User: The target is STN1 from Orbiliaceae fungi, a subunit of the telomere-associated CST complex, and this may be just one domain of it. The binder is a 75-residue minibinder.

Target sequence: MDTPRRRDVNKSPTYKSWMKLYICDITASLVSLSLSFASESTYFLNGHPVRWISIVGTVTSIDEHEKKISFSIDDGSGQCINAVAWRDSMTGKDMPRLHSTVKARGELELYHDAWQLKLISLELDVSLEAQVKFWDEANENHARLAKTNARKRSKHTV

Starting binder: MELRVPLRRGESAEVRFDPPGGPPYRLRVTGPALAGQTIRAETPGDPEDLVIEVRPDPDDPDTSILVIRREPARR

A model of the two together, with the target as the first chain:
């Protein structure tokens, strides 16, 4: 049963869209809220609920396991994040090369006290023009969601 | 920023905040709260603290209100 308290989160633009973020914003500012009557945790950036994020960065490690593949991504913000995918979801897709620039989209998860990205899509060999466009949009999001401005525009009942 | 979470009898919440460079913070609350409590989570280098507060709902003894907000750092 969806509760009335979840309705404000589900309608939030930050919850319904791909949020272009720096990795440091994820690791430094997110709050995880887990509720006994909900099946999943909700994550908040300065009071804004977030779910789907997009990042652009360099692949610094690739770890292949029996069922999963993990990529460490460094966007230059001072922090790295692991992007994780099931191997069968990668069937027929090109693997990223170590030290190449990728755009990763996925659902944010706090797993064993570490943030990770449950990978939904991966764009390889991102052009310089696409990188600049991404960083312009990420800077806009950072400014819009800054704690001072967010205080006046994000009040949610969960 | 302010998040408000009503917790009815038997409902629980866990708030986790694990900033780099600071200690992890976790608060677990099960409704109803009989008395208010507040935890202030500090992040090194951050001008704001995360404040996690729970208190009973004055209009409903079976409900607690969990509030998560940011406040200017006291330090």
């Amino acid at each position: 049963m969806d509760t009335p308290r979840r309705r404000d989160v589900n309608k939030s633009p930050t919850y319904k869209s791909w949020m272009k973020l720096y990795i440091c914003d994820i690791t430094a500012s997110l709050v995880s809220l887990s509720l006994s009557f909900a099946s999943e945790s909700t994550y908040f950036l300065n009071g804004h609920p977030v779910r789907w994020i997009s990042i652009v960065g360099t692949v610094t490690s690739i770890d292949e396991h029996e069922k999963k593949i993990s990529f460490s991504i460094d966007d230059g913000s001072g922090q790295c994040i692991n992007a994780v995918a099931w191997r069968d979801s990668m069937t027929g897709k090109d693997m990223p090369r170590l030290h190449s620039t990728v755009k990763a989209r996925g659902e944010l998860e706090l797993y064993h006290d570490a943030w990770q990205l449950k990978l939904i899509s991966l764009e390889l060999d991102v052009s310089l023009e696409a990188q600049v466009k991404f960083w312009d949009e990420a800077n806009e999001n950072h400014a819009r969601l800054a704690k001072t401005n967010a205080r006046k525009r994000s009040k949610h009942t969960v | 920023m302010e998040l408000r979470v009503p917790l009815r009898r038997g409902e629980s919440a866990e708030v986790r905040f694990d900033p780099p460079g600071g200690p992890p913070y976790r608060l677990r609350v099960t409704g109803p709260a009989l008395a208010g409590q507040t935890i202030r989570a500090e992040t090194p280098g951050d001008p704001e603290d995360l404040v996690i507060e729970v208190r009973p709902d004055p209009d409903d003894p079976d409900t607690s209100i969990l509030v998560i907000r940011r406040e200017p750092a006291r330090r």

Where do they meet?

Advisor: The binder's second strand pairs with target S32, S34 and S36 through backbone hydrogen bonds. Its first strand lies against target F44, G47 and the tail around H156, while binder R16 and R26 form salt bridges with target D113. All structures and binding effects here are computed by a model, not measured. Each mutant is compared with the parent sequence, the best binder so far.

User: Binder E11 rests against target F37, and S12 hydrogen-bonds to target S36, both on the second strand. What does E11->A + S12->R do?

Advisor: It greatly underperforms in silico, with no reliable placement on the target. Alanine may give up the F37 contact, or arginine may crowd the strand pairing.

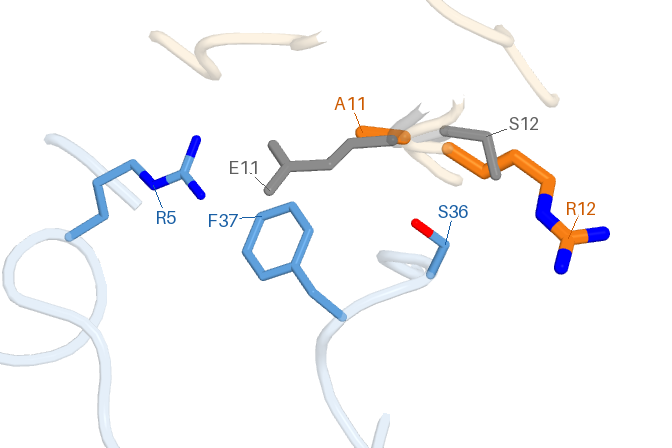
E11->A + S12->R near target R5, S36 and F37, with old side chains gray, new ones orange and target residues blue. Dashes in these pictures mark polar contacts in a single prediction; the text goes by what most predictions agree on, which may be fewer bonds.

User: On the first strand, P6 touches target T157 and hydrogen-bonds to target R5, while R8 sits near that same positive charge. How about P6->G + R8->K?

Advisor: Affinity is expected to stay about level, and the parent sequence stands. G6 only grazes the target, K8 leans on R5, and binder contacts with target K147 disappear. Those lost contacts seem to matter little.

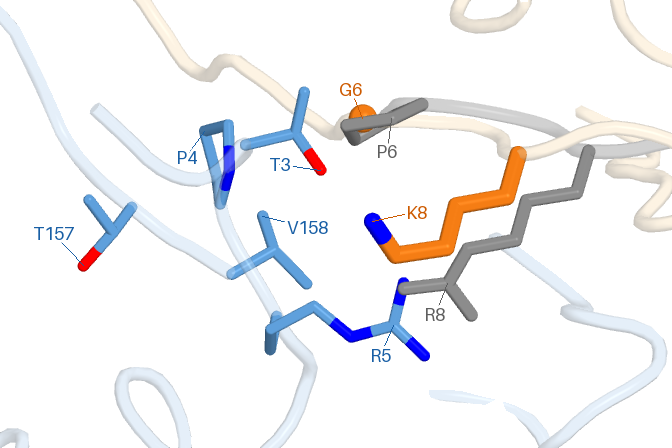
P6->G + R8->K beside target P4, R5 and T157.

User: First-strand L3 sits against target F44 and G47, and second-strand F17 against target S29 and V31. What about L3->I + F17->Y?

Advisor: This mutant outperforms by a wide margin in silico and becomes the parent sequence. I3 keeps F44 and Y17 keeps V31. Isoleucine's branched side chain favors strands and may steady this one, but the contacts don't explain the gain, and neither mutation can claim it alone.

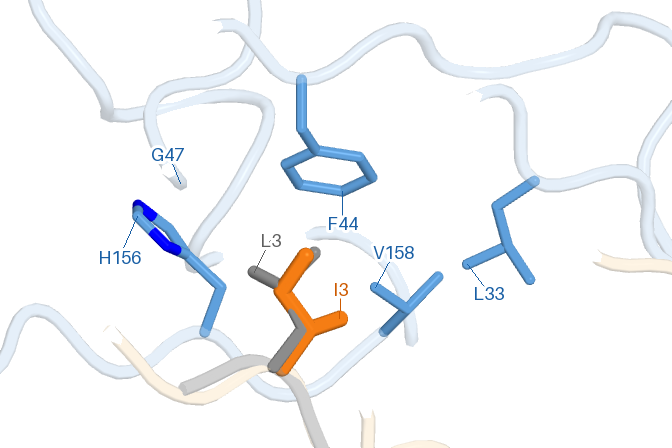
L3->I among target L33, F44 and G47.

User: Neither T38 on the fourth strand nor T43 in a loop has a steady target contact. And T38->V + T43->M?

Advisor: The pair is expected to reduce affinity sharply, and no dependable complex emerges. Contacts offer no explanation; an effect on the binder's own fold is possible.

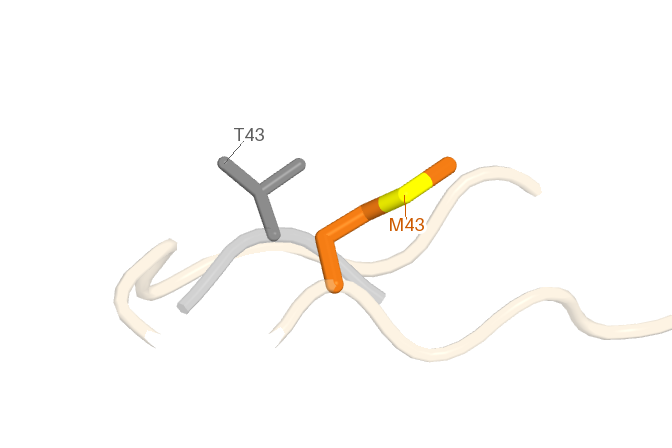
T43->M, with no target residue near enough to draw.

User: R4 pairs its backbone with target H156 and V158, and V15 brushes target V31, S32 and L33. How does R4->K + V15->I fare?

Advisor: It underperforms badly in silico, leaving the binder's position uncertain. Both mutations are conservative, but each lies on a strand that pairs with the target, where a small change in shape might matter.

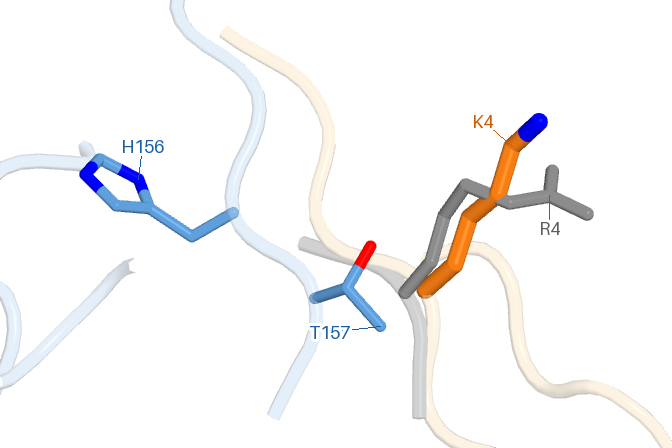
R4->K next to target H156 and T157.

User: E2 makes backbone bonds to target S154 and H156 and touches K155, while I3 contacts target F44. What follows from E2->D + I3->T?

Advisor: A large drop in affinity is expected. T3 still meets F44 and hydrogen-bonds to the G47 backbone, and Y17 gains a bond to target A28. However, D2 has no steady contact, and binder R4 and V5 lose their hold on the target's tail. Aspartate is a poor strand former and threonine is less hydrophobic, so either could loosen that pairing.

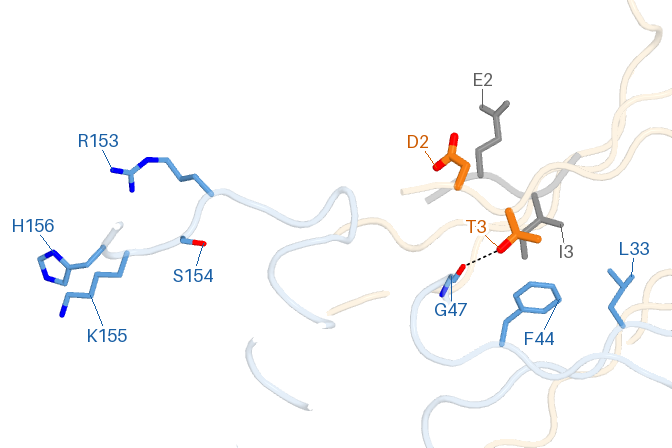
E2->D + I3->T near target F44, G47, K155 and H156.

User: R16 has a backbone bond to target S32, lies against L110 and forms the D113 salt bridge. Loop residue P20 touches target A28. What happens with R16->K + P20->G?

Advisor: In silico it underperforms heavily, without a trustworthy pose. Lysine keeps the charge but lacks arginine's flat, multiply hydrogen-bonding tip, and glycine may slacken the loop. Either could be responsible.

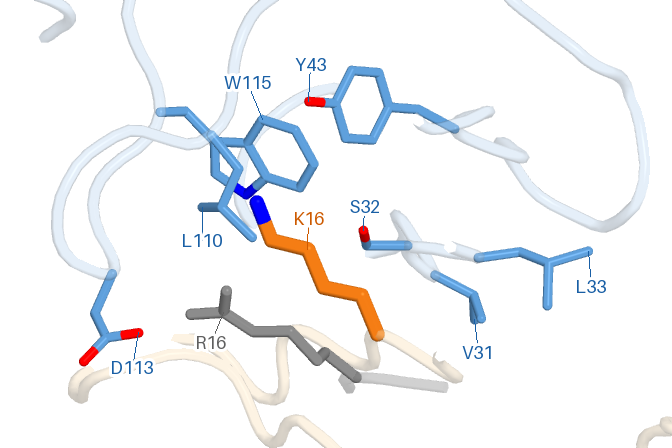
R16->K with target S32, L110 and D113.

User: Take those same residues, S12 at target S36 and R16 at target D113. What about S12->T + R16->E?

Advisor: This is expected to reduce affinity greatly, and the model cannot place the binder with confidence. Glutamate would face another negative charge at D113, a plausible cause, though T12 may contribute.

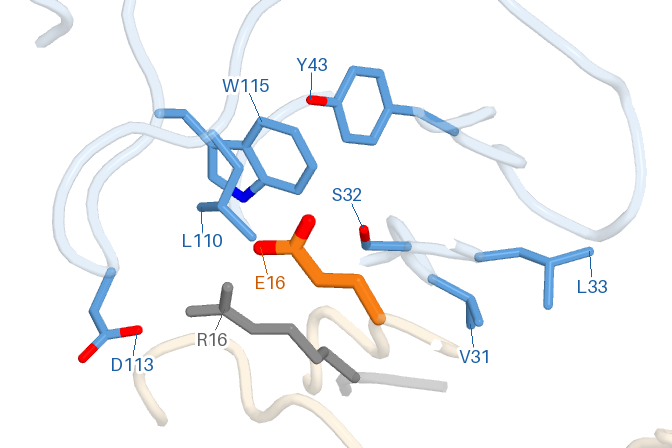
R16->E facing target S32, L110 and D113.

User: Loop residue D18 just grazes target T27, and fourth-strand A41 has no steady contact. What does D18->V + A41->V give?

Advisor: It outperforms in silico and is the new parent sequence. V18 settles against target L110 and D113, while V41 stays off the interface. Binder M1 gains target H48 and N149, and I3 gains G47, although E2 and R4 lose some tail contacts. Replacing an acid with a nonpolar group probably suits this spot near D113, but V41 could also help through the fold.

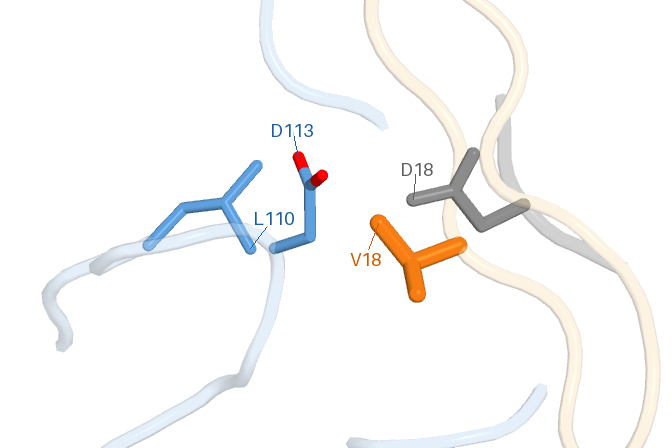
D18->V beside target L110 and D113.

User: E14, midway along the second strand, pairs its backbone with target S34. What about E14->W alone?

Advisor: Expect much reduced affinity, with no convincing predicted complex. The original bond uses only backbone atoms, yet the side chain evidently matters. Tryptophan may be too bulky beside the paired strands.

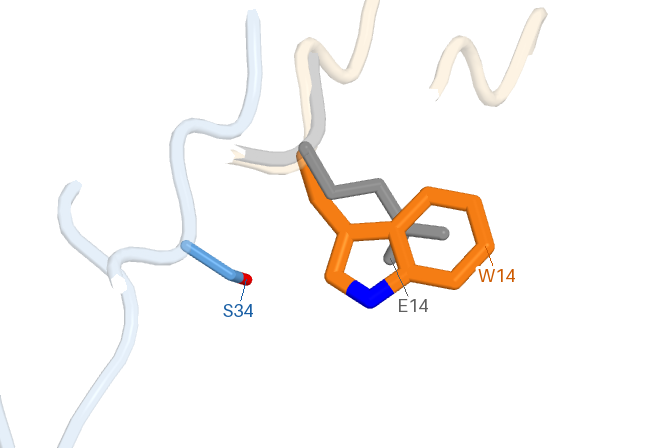
E14->W next to target S34.

User: E11 now has a salt bridge to target R5 as well as its F37 contact, and V15 still skims target V31 to L33. How does E11->A + V15->A do?

Advisor: It underperforms severely in silico, and its pose is unresolved. Alanine cannot make the salt bridge, and at position 15 it may weaken the strand or its packing.

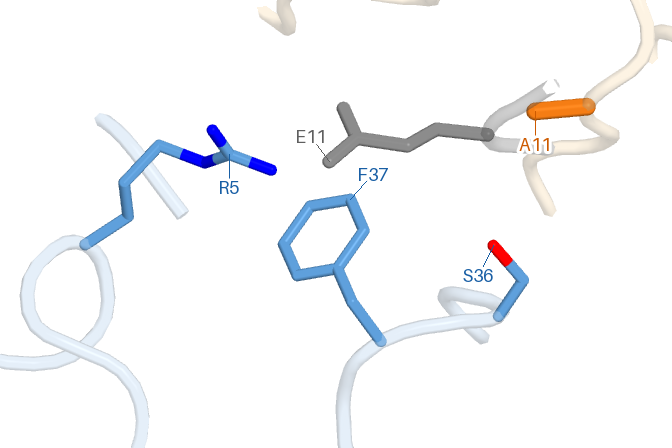
E11->A near target R5, S36 and F37.

User: R8 lies near the like charge of target R5, and R16 meets target L110 and D113. And R8->Y + R16->Q?

Advisor: A steep reduction in affinity is expected, with no reliable binding arrangement. Neutral glutamine cannot form the D113 salt bridge, which may outweigh any repulsion relieved at position 8.

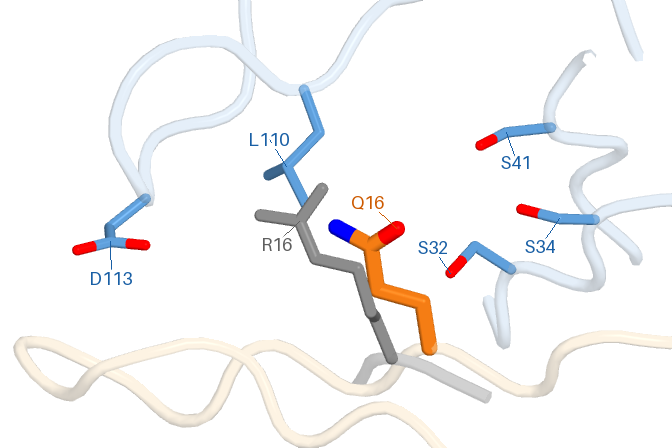
R16->Q with target S32, L110 and D113.

User: I3 nestles against target F44 and G47, and fifth-strand L50 against target V31. What comes of I3->D + L50->V?

Advisor: The mutant underperforms strongly in silico and finds no clear pose. Aspartate would put a charge on a nonpolar patch, while the shorter valine may fall short of V31.

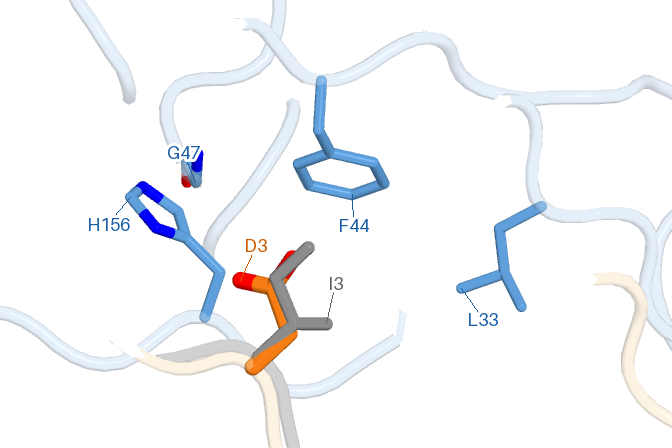
I3->D among target L33, F44 and G47.

User: In this parent sequence R4 only brushes target V158, while E11 engages target R5 and F37. What about R4->N + E11->S?

Advisor: It is expected to reduce affinity substantially, and the placement is again uncertain. Every mutant replacing E11 has fared poorly, consistent with a need for its length and charge, though each carries a second mutation.

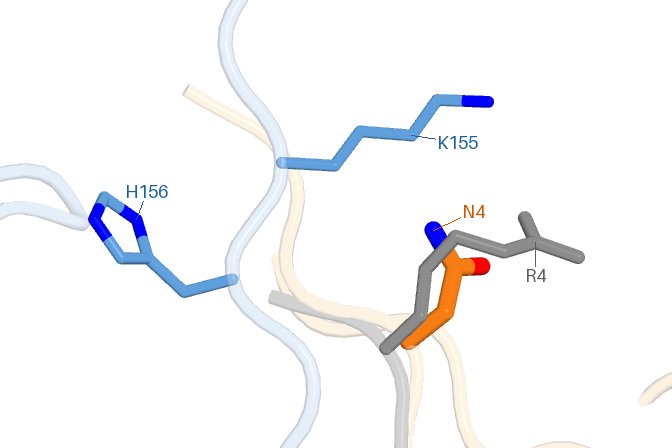
R4->N beside target K155 and H156.

User: A13 lightly contacts target L33, S34 and L35, and R16 holds target L110 and D113. How about A13->H + R16->A?

Advisor: In silico this underperforms by a long way, with no credible complex. Alanine removes both the reach and the charge of R16, and histidine may crowd the neighboring target strand.

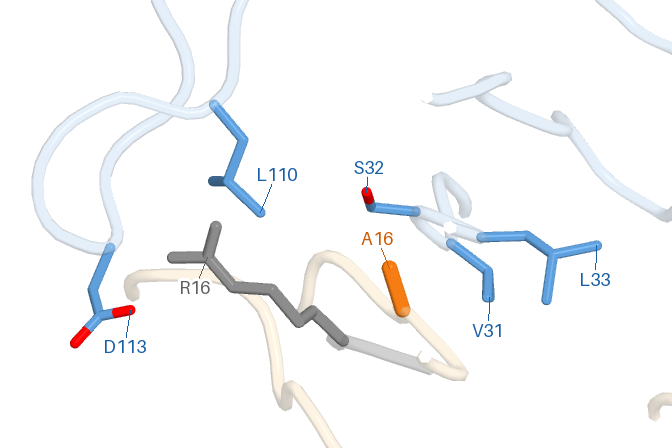
R16->A near target S32, L110 and D113.

User: Back at I3, against target F44 and G47, what does I3->K do by itself?

Advisor: Affinity is expected to fall sharply, and no firm pose is found. This isolates position 3. Together with the threonine and aspartate mutants, it suggests that the F44 patch prefers a nonpolar partner.

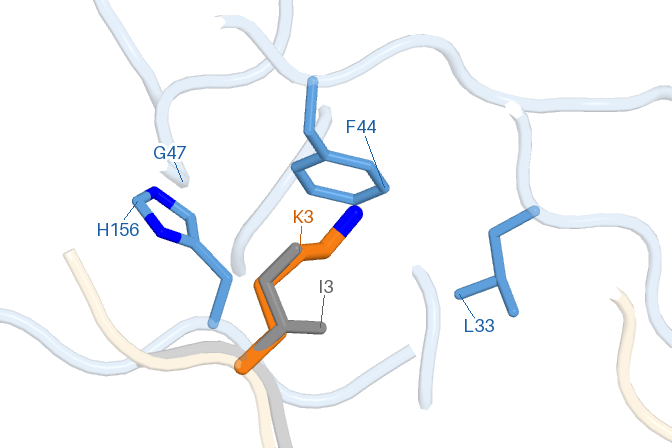
I3->K among target L33, F44 and G47.

User: Loop residue T43 still has no steady target contact. What about T43->M alone?

Advisor: It outperforms in silico and becomes the parent sequence. M43 reaches target S29, probably thanks to its longer, flexible side chain. Elsewhere, binder Y17 gains contact with target A28, E2 regains K155, and R70 hydrogen-bonds to N46. This casts suspicion on T38->V in the earlier pair, although the parent sequence has changed since then.

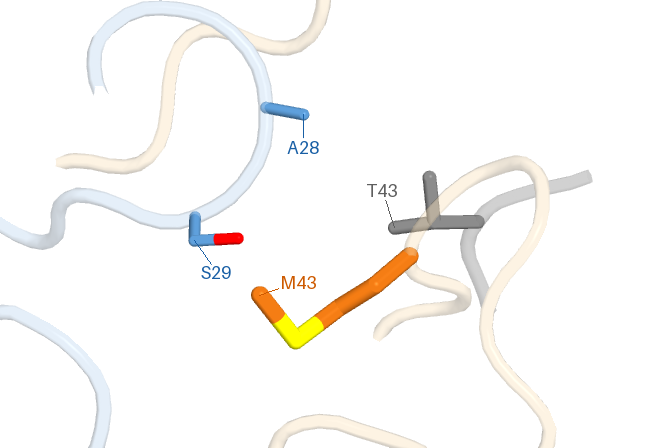
T43->M beside target A28 and S29.

User: Which design comes out best overall?

Advisor: The one carrying L3->I + F17->Y + D18->V + A41->V + T43->M. It far outperforms the starting binder in silico, with a confidently predicted interface.

Final binder: MEIRVPLRRGESAEVRYVPPGGPPYRLRVTGPALAGQTIRVEMPGDPEDLVIEVRPDPDDPDTSILVIRREPARR

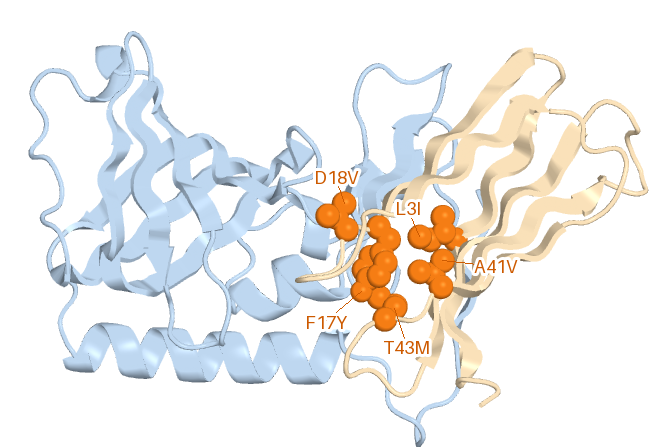
The whole final complex, with the target pale blue, the binder pale orange and side chains that differ from the start as orange spheres.

User: So what does this target want from a binder?

Advisor: The predictions favor two paired strands, with binder positions 2 and 4 along the target's S154 to V158 tail, and positions 12, 14 and 16 along target S36, S34 and S32.

Among side chains, they favor a nonpolar residue such as isoleucine at 3 against target F44, arginine at 16 for target L110 and D113, and glutamate at 11 for target R5 and F37. The evidence for 11 and 16 comes only from double mutants. Methionine at 43 helps on its own, reaching target S29. Tyrosine at 17, by target A28, and valine at 18, by target L110, each belong to a favorable pair. Positions 6 and 8 tolerate glycine and lysine.

The predictions argue against charged or polar residues at 3, tryptophan at 14, and replacing R16 or E11. Even conservative mutations along the paired strands deserve caution.